The starting design was a 68-residue minibinder set against a RuvC-like resolvase.

Target sequence: MVRVIGIDSSLTGTGLVRVDWKDTGWTAKTHLTTTKPKDGSHAYTSYRIKTIMAPIVAELEMLPSLIVLEAPALAKVGGHNHDRSWLWGKIFDACMDRRIPIITPTPNQRAQYATGAGNAGKDVVLAASIRRWPQVDIVDNNIADAMVLAAIGCRVLGHPIDSVTSDHYISKSGKSKGNWIERMAA

Starting binder: MTKERKKMLEEAEELVEQIDDPELSSSARYLALRMKNPNISDKRFAQAFRVIKAVYESYKKEEKKKKS

Structure prediction before any mutation:
Amino acid sequence: MVRVIGIDSSLTGTGLVRVDWKDTGWTAKTHLTTTKPKDGSHAYTSYRIKTIMAPIVAELEMLPSLIVLEAPALAKVGGHNHDRSWLWGKIFDACMDRRIPIITPTPNQRAQYATGAGNAGKDVVLAASIRRWPQVDIVDNNIADAMVLAAIGCRVLGHPIDSVTSDHYISKSGKSKGNWIERMAA
Amino acid sequence: MTKERKKMLEEAEELVEQIDDPELSSSARYLALRMKNPNISDKRFAQAFRVIKAVYESYKKEEKKKKS
């Protein structure tokens, strides 16, 4: 059995999708963890991160085949970027500590895989995801992003859960960019 | 289907018909099909309606870029 976990991490809404691949098909389960800000303190932020990490660690303890964690977007410094990086680092290190394989597609690669356009917005990705995986209860954008990440991981392992066949979903235009799925699989 | 849902579906279908991009049209048409499902919950009906509008707005933005 092959198990892939897609993770779209954020303080307010972390999407987690587990895909289990068996001989004749696959199944998916979703988990959305939400937390709310309170007072901006580091202690409360730590509590929020621990709340988010609990279901992730539970999945890691089952030793999945691959974790697919979206790489941080290059964003302007400010806002809550420190807290987002803190959470991202906790997830990444939890995988490394357990020697679980991990890949980190960019937001553009995730959007491109879902829609063919790397600059597609959240609702476009959500719409495409609902159409592509109607058997999965894709409740919001967080689960949609995590679902796309899990699907990328399944394809990297040679067990695709969709029929993406066109290069514009998995490579940038121009010959110098190549197929980024094949590079992740190497 | 209620009068409110019929009005929302008619509005959604008018937007979907204006989308000429194959990928966006496929996604929007699927969402409109979900709105027609008699067993759809109010929550998922509203989600489909909202997402169709967002897809349409994304289409209009890309149309303007092509013309400029």

The binder's second and third helices lay across a mostly helical patch of the target. From the second, L24, S27, Y30, L31 and R34 covered target V124, A127 and I130, while E23, S26, S27 and Y30 surrounded target R131. E23 also reached target T115 and Y169. From the third helix, R44 and Q47 met the target loop at D137 and V139, R50 and A54 met target D123, and V51 rested on target L126 and A127.

All structures and effects on binding described here were computed from a structure prediction model's assessment of the interface, not measured.

## Mutant 1: L33->M

The L33->M swap in the second helix improved the modelled interface and was carried forward. Neither leucine nor methionine made a consistent contact with the target, so the contacts did not explain the gain.

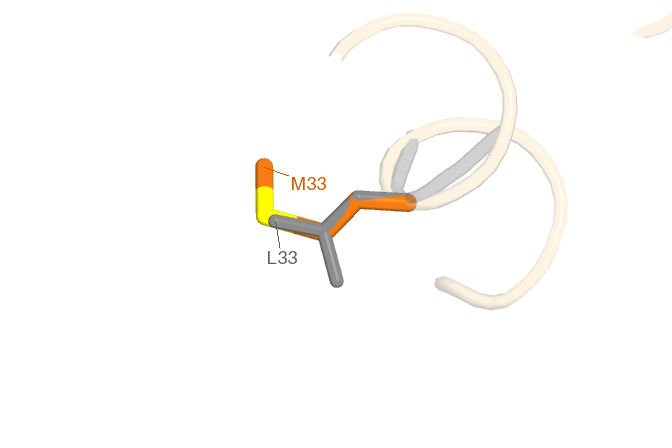
L33->M, with the old side chain gray and the new one orange; target residues, blue elsewhere, are too distant to appear. In every panel, a dashed line is a polar contact in that particular model; a bond that most other predictions lack is treated as absent in the text.

## Mutant 2: E62->Q

The calculation favored E62->Q in the third helix, and the swap was kept. The glutamate had only grazed target N119, and the glutamine had no lasting partner. Removing a negative charge may have helped, but no direct contact accounted for the result.

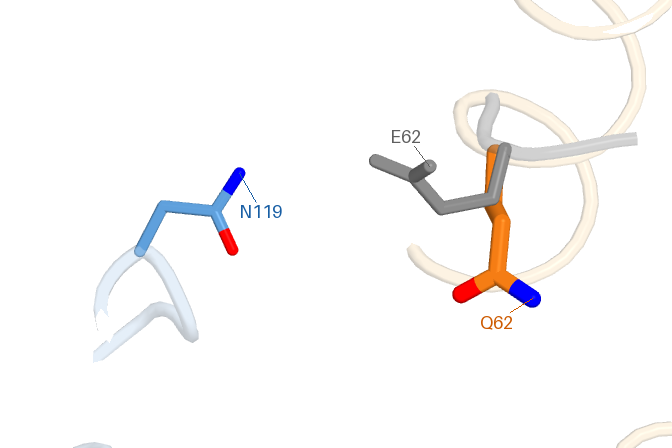
E62->Q beside target N119.

## Mutant 3: V55->L

With V55->L in the third helix, the modelled interface deteriorated. Valine had brushed target D123 and A127, whereas leucine pressed against V124 and A127. Binder L31 lost its own contact with A127, suggesting that the longer side chain crowded it. Binder E23, which by then had traded target Y169 for a salt bridge to R132, switched back.

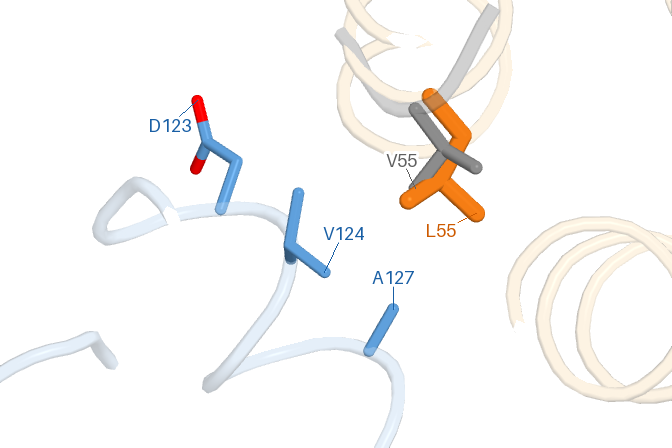
V55->L with target D123, V124 and A127.

## Mutant 4: L24->I

The predicted effect of L24->I in the second helix was negative. Leucine had rested on target V124, which isoleucine scarcely reached, perhaps because it branches closer to the backbone. Elsewhere, binder R44 left target V139, while binder Q47 and V55 gained contacts with target I138 and D123, respectively.

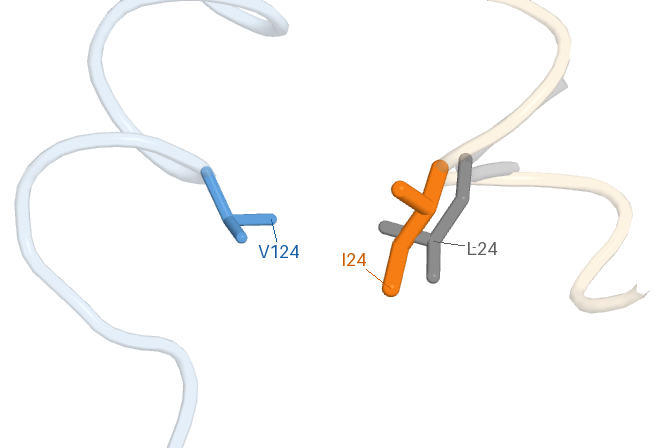
L24->I next to target V124.

## Mutant 5: S27->V

S27->V in the second helix was strongly disfavored by the calculation. Serine had fitted against target A127 and hydrogen-bonded to R131, and the mutant could not be placed reliably. Valine lacks the hydroxyl and adds bulk, and either change could have disrupted this close approach.

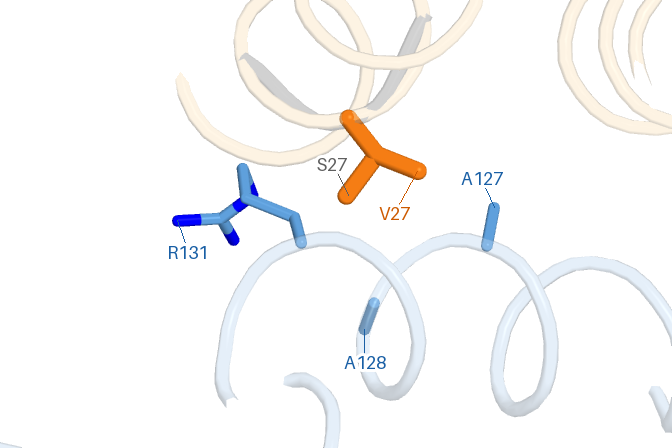
S27->V laid onto the earlier design's pose, with target A127, A128 and R131.

## Mutant 6: A54->S

A54->S in the third helix was superior by the score and joined L33->M/E62->Q in the best design so far. Serine preserved alanine's packing against target D123 and added a hydrogen bond to it. A small hydrogen-bond donor suits an acidic neighbor, which probably explained the gain.

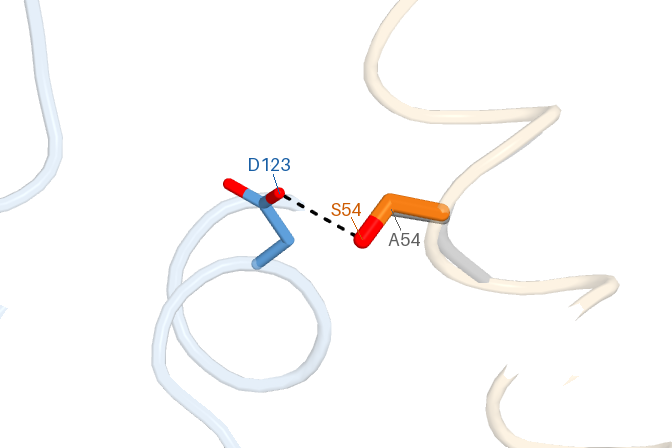
A54->S beside target D123.

## Mutant 7: Y30->F

Y30->F in the second helix left the modelled interface about as good as before and was not kept. Phenylalanine still lay on target I130 and R131 and also reached P134, whose backbone gained a hydrogen bond from binder R34. The tyrosine hydroxyl therefore appeared dispensable.

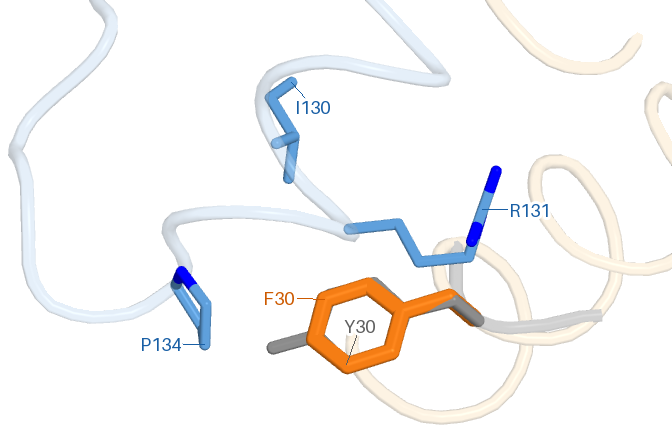
Y30->F with target I130, R131 and P134.

## Mutant 8: S27->I

The modelled interface deteriorated sharply with S27->I. Where serine had engaged target A127 and R131, isoleucine yielded no trustworthy arrangement of the complex. Together with the valine result, this suggested that the site could not accept a branched, nonpolar replacement for serine.

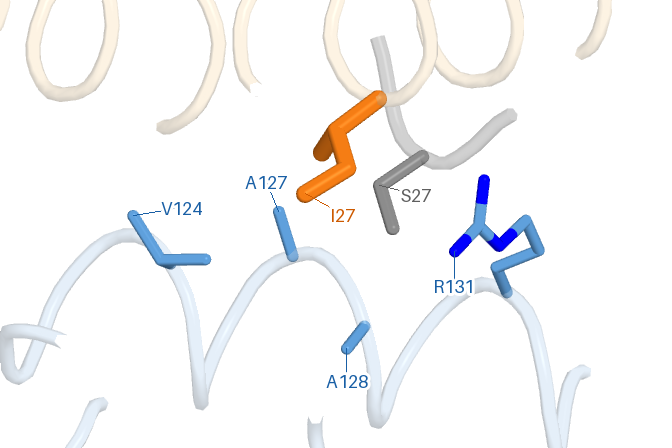
S27->I among target V124, A127, A128 and R131.

## Mutant 9: V51->I

The predicted effect of V51->I in the third helix was neutral, so valine stayed. In the best design so far, valine contacted target A127, and isoleucine extended this to L126. The hydrophobic patch seemed to accommodate the extra carbon without rewarding it.

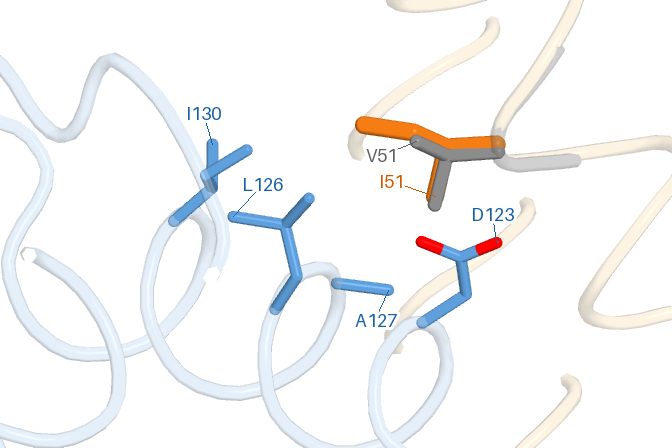
V51->I with target D123, L126, A127 and I130.

## Mutant 10: V51->K

V51->K was far inferior by the score. Valine's contact with target A127 disappeared, lysine found no stable partner, and the binder adopted a different pose. Burying a long, charged side chain against this nonpolar surface was probably too costly.

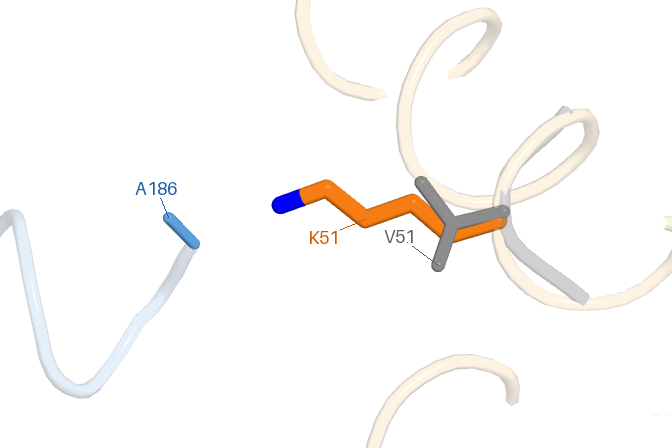
V51->K near target A186, with the old binder laid onto the new pose.

## Mutant 11: S58->F

The calculation was indifferent to S58->F in the third helix, and the swap was dropped. Serine had just skimmed target V124, while phenylalanine spread over A117, N119, A120 and V124. Binder S26, Q47 and V51 also gained contacts. However, binder E23 and L24 lost their packing on target T115 and V124, respectively, which may have offset the additions.

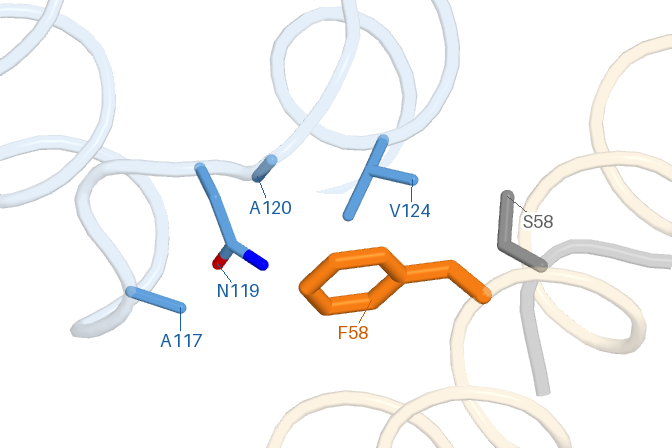
S58->F with target A117, N119, A120 and V124.

## Mutant 12: R50->N

R50->N in the third helix had a negative predicted effect. Arginine had formed a salt bridge with target D123, whereas the shorter, uncharged asparagine made no persistent contact. Loss of that charge pair was the likely cause.

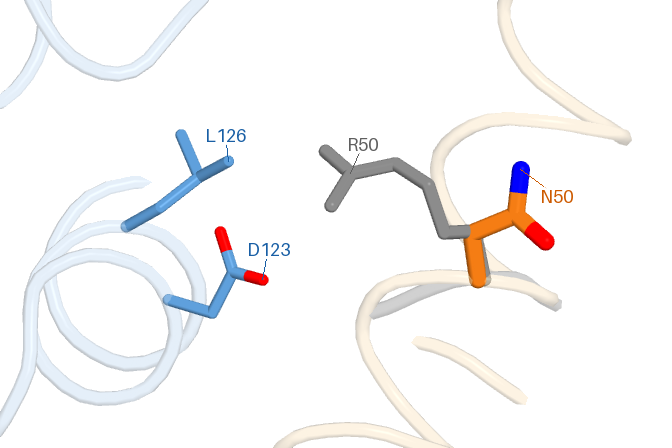
R50->N near target D123 and L126.

## Mutant 13: S26->A

By the score, S26->A in the second helix was level with the best design so far, and it was not adopted. Alanine sat against target R131 as serine had, implying that this position, unlike its neighbor S27, could readily give up serine.

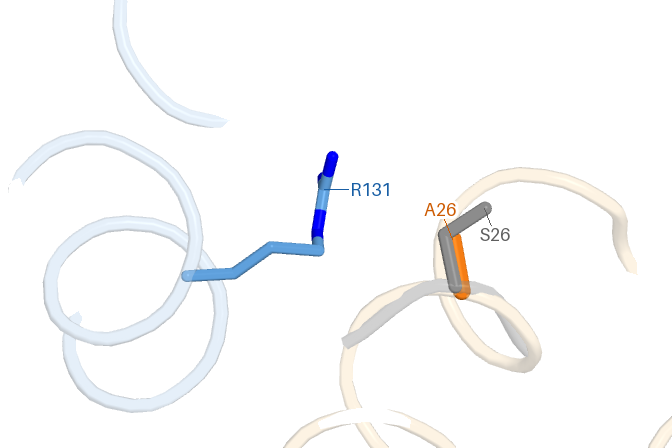
S26->A beside target R131.

## Mutant 14: Q47->L

Q47->L in the third helix had no appreciable predicted effect and was set aside. A hydrogen bond to the backbone of target V139 gave way to nonpolar packing on the same residue, plausibly an even trade. Binder E23 also lost its salt bridge to target R132.

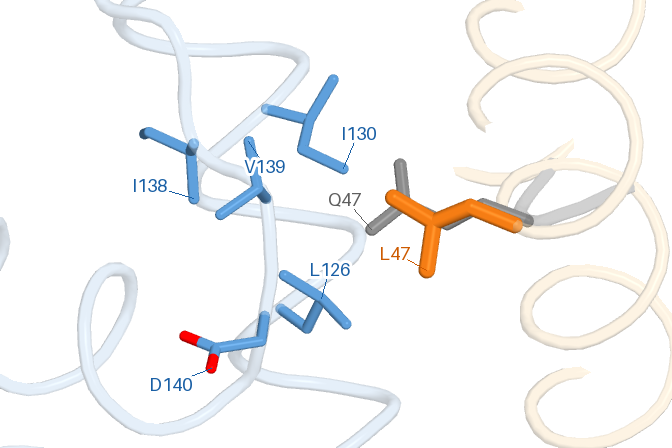
Q47->L with target L126, I130, I138, V139 and D140.

## Mutant 15: E23->W

The calculation strongly disfavored E23->W in the second helix. Glutamate had touched target T115 and formed salt bridges with R131 and R132, whereas tryptophan contacted only H168. A bulky, neutral ring was probably a poor match for a site bordered by arginines.

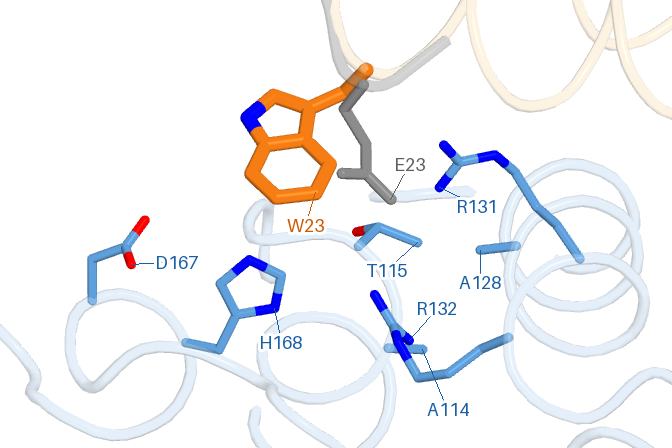
E23->W with surrounding target residues, including T115, R131, R132 and H168.

## Mutant 16: R44->Y

With R44->Y in the third helix, the modelled interface held steady, and arginine was retained. Tyrosine replaced the salt bridge to target D137 with a hydrogen bond and still lay against V139, so it seemed to fill both of arginine's roles. Binder V51 also gained contact with target D123.

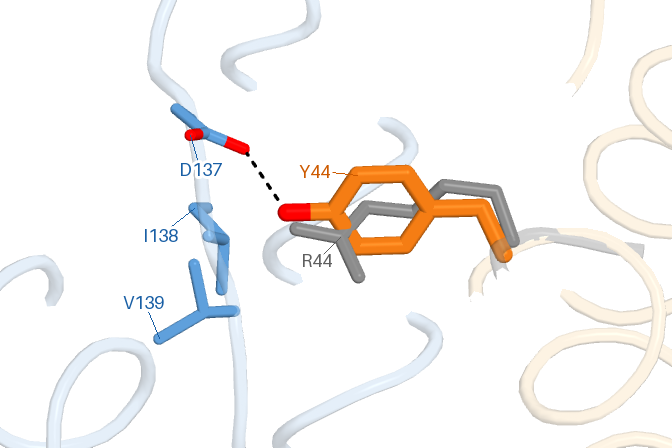
R44->Y with target D137, I138 and V139.

## Mutant 17: L31->V

L31->V in the second helix was about equal by the score and was not carried forward. The shorter valine kept target A127 but no longer reached I130. Binder E23 lost its contacts with target T115, R131 and R132, while binder Y30, R34 and R50 gained contacts with target P134, I138 and N141, respectively. These gains may have compensated, or the E23->W penalty may have reflected bulk as well as lost salt bridges.

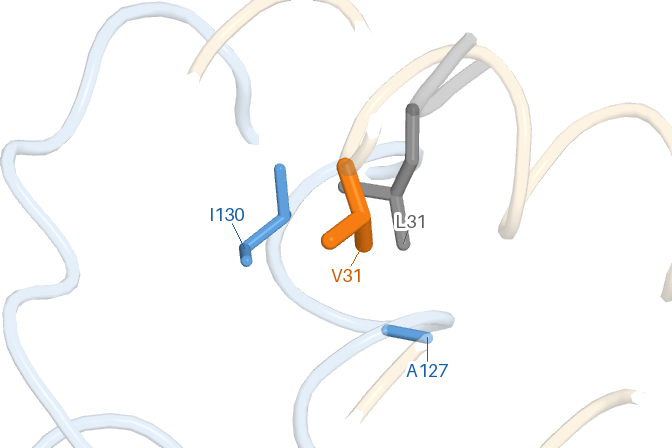
L31->V next to target A127 and I130.

## Mutant 18: S26->I

S26->I was inferior by the score. Isoleucine contacted target R131, as serine and alanine had, and binder Q47 gained a hydrogen bond to the backbone of target I138. The contacts did not explain the decline, although the tolerance of alanine hinted that size or branching mattered.

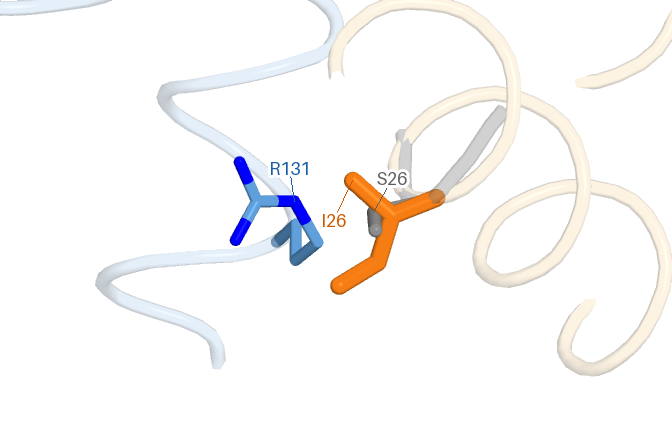
S26->I beside target R131.

## The resulting design

The best design overall carried L33->M/E62->Q/A54->S. It was far superior to the start by the score, and its interface was predicted with confidence. Of the swapped residues, only S54 consistently touched the target.

Final binder: MTKERKKMLEEAEELVEQIDDPELSSSARYLAMRMKNPNISDKRFAQAFRVIKSVYESYKKQEKKKKS

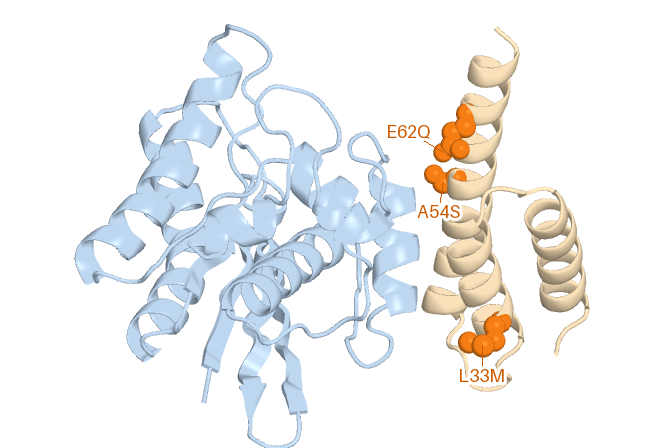
The final complex, with the target pale blue, the binder pale orange and the side chains changed by L33->M/E62->Q/A54->S as orange spheres.

## What the target wants from a binder

The predictions favored a nonpolar center flanked by complementary polar groups. Binder L24, Y30, L31 and V51 covered target V124, A127 and I130. On one side, the small S27 hydrogen-bonded to target R131, and the acidic E23 paired with target R131 and R132. On the other, target D123 was best served by a positive charge at binder position 50 and a small hydrogen-bond donor at 54.

There was more latitude facing the target loop, where binder position 44 accepted tyrosine and 47 accepted leucine. Phenylalanine at 30 or 58, alanine at 26, valine at 31 and isoleucine at 51 were also tolerated individually, without predicted gain.

The swaps most to be avoided, by the calculation, were branched nonpolar residues at binder position 27, lysine at 51 and tryptophan at 23. Isoleucine at 24 or 26, leucine at 55 and asparagine at 50 carried smaller but clear predicted penalties.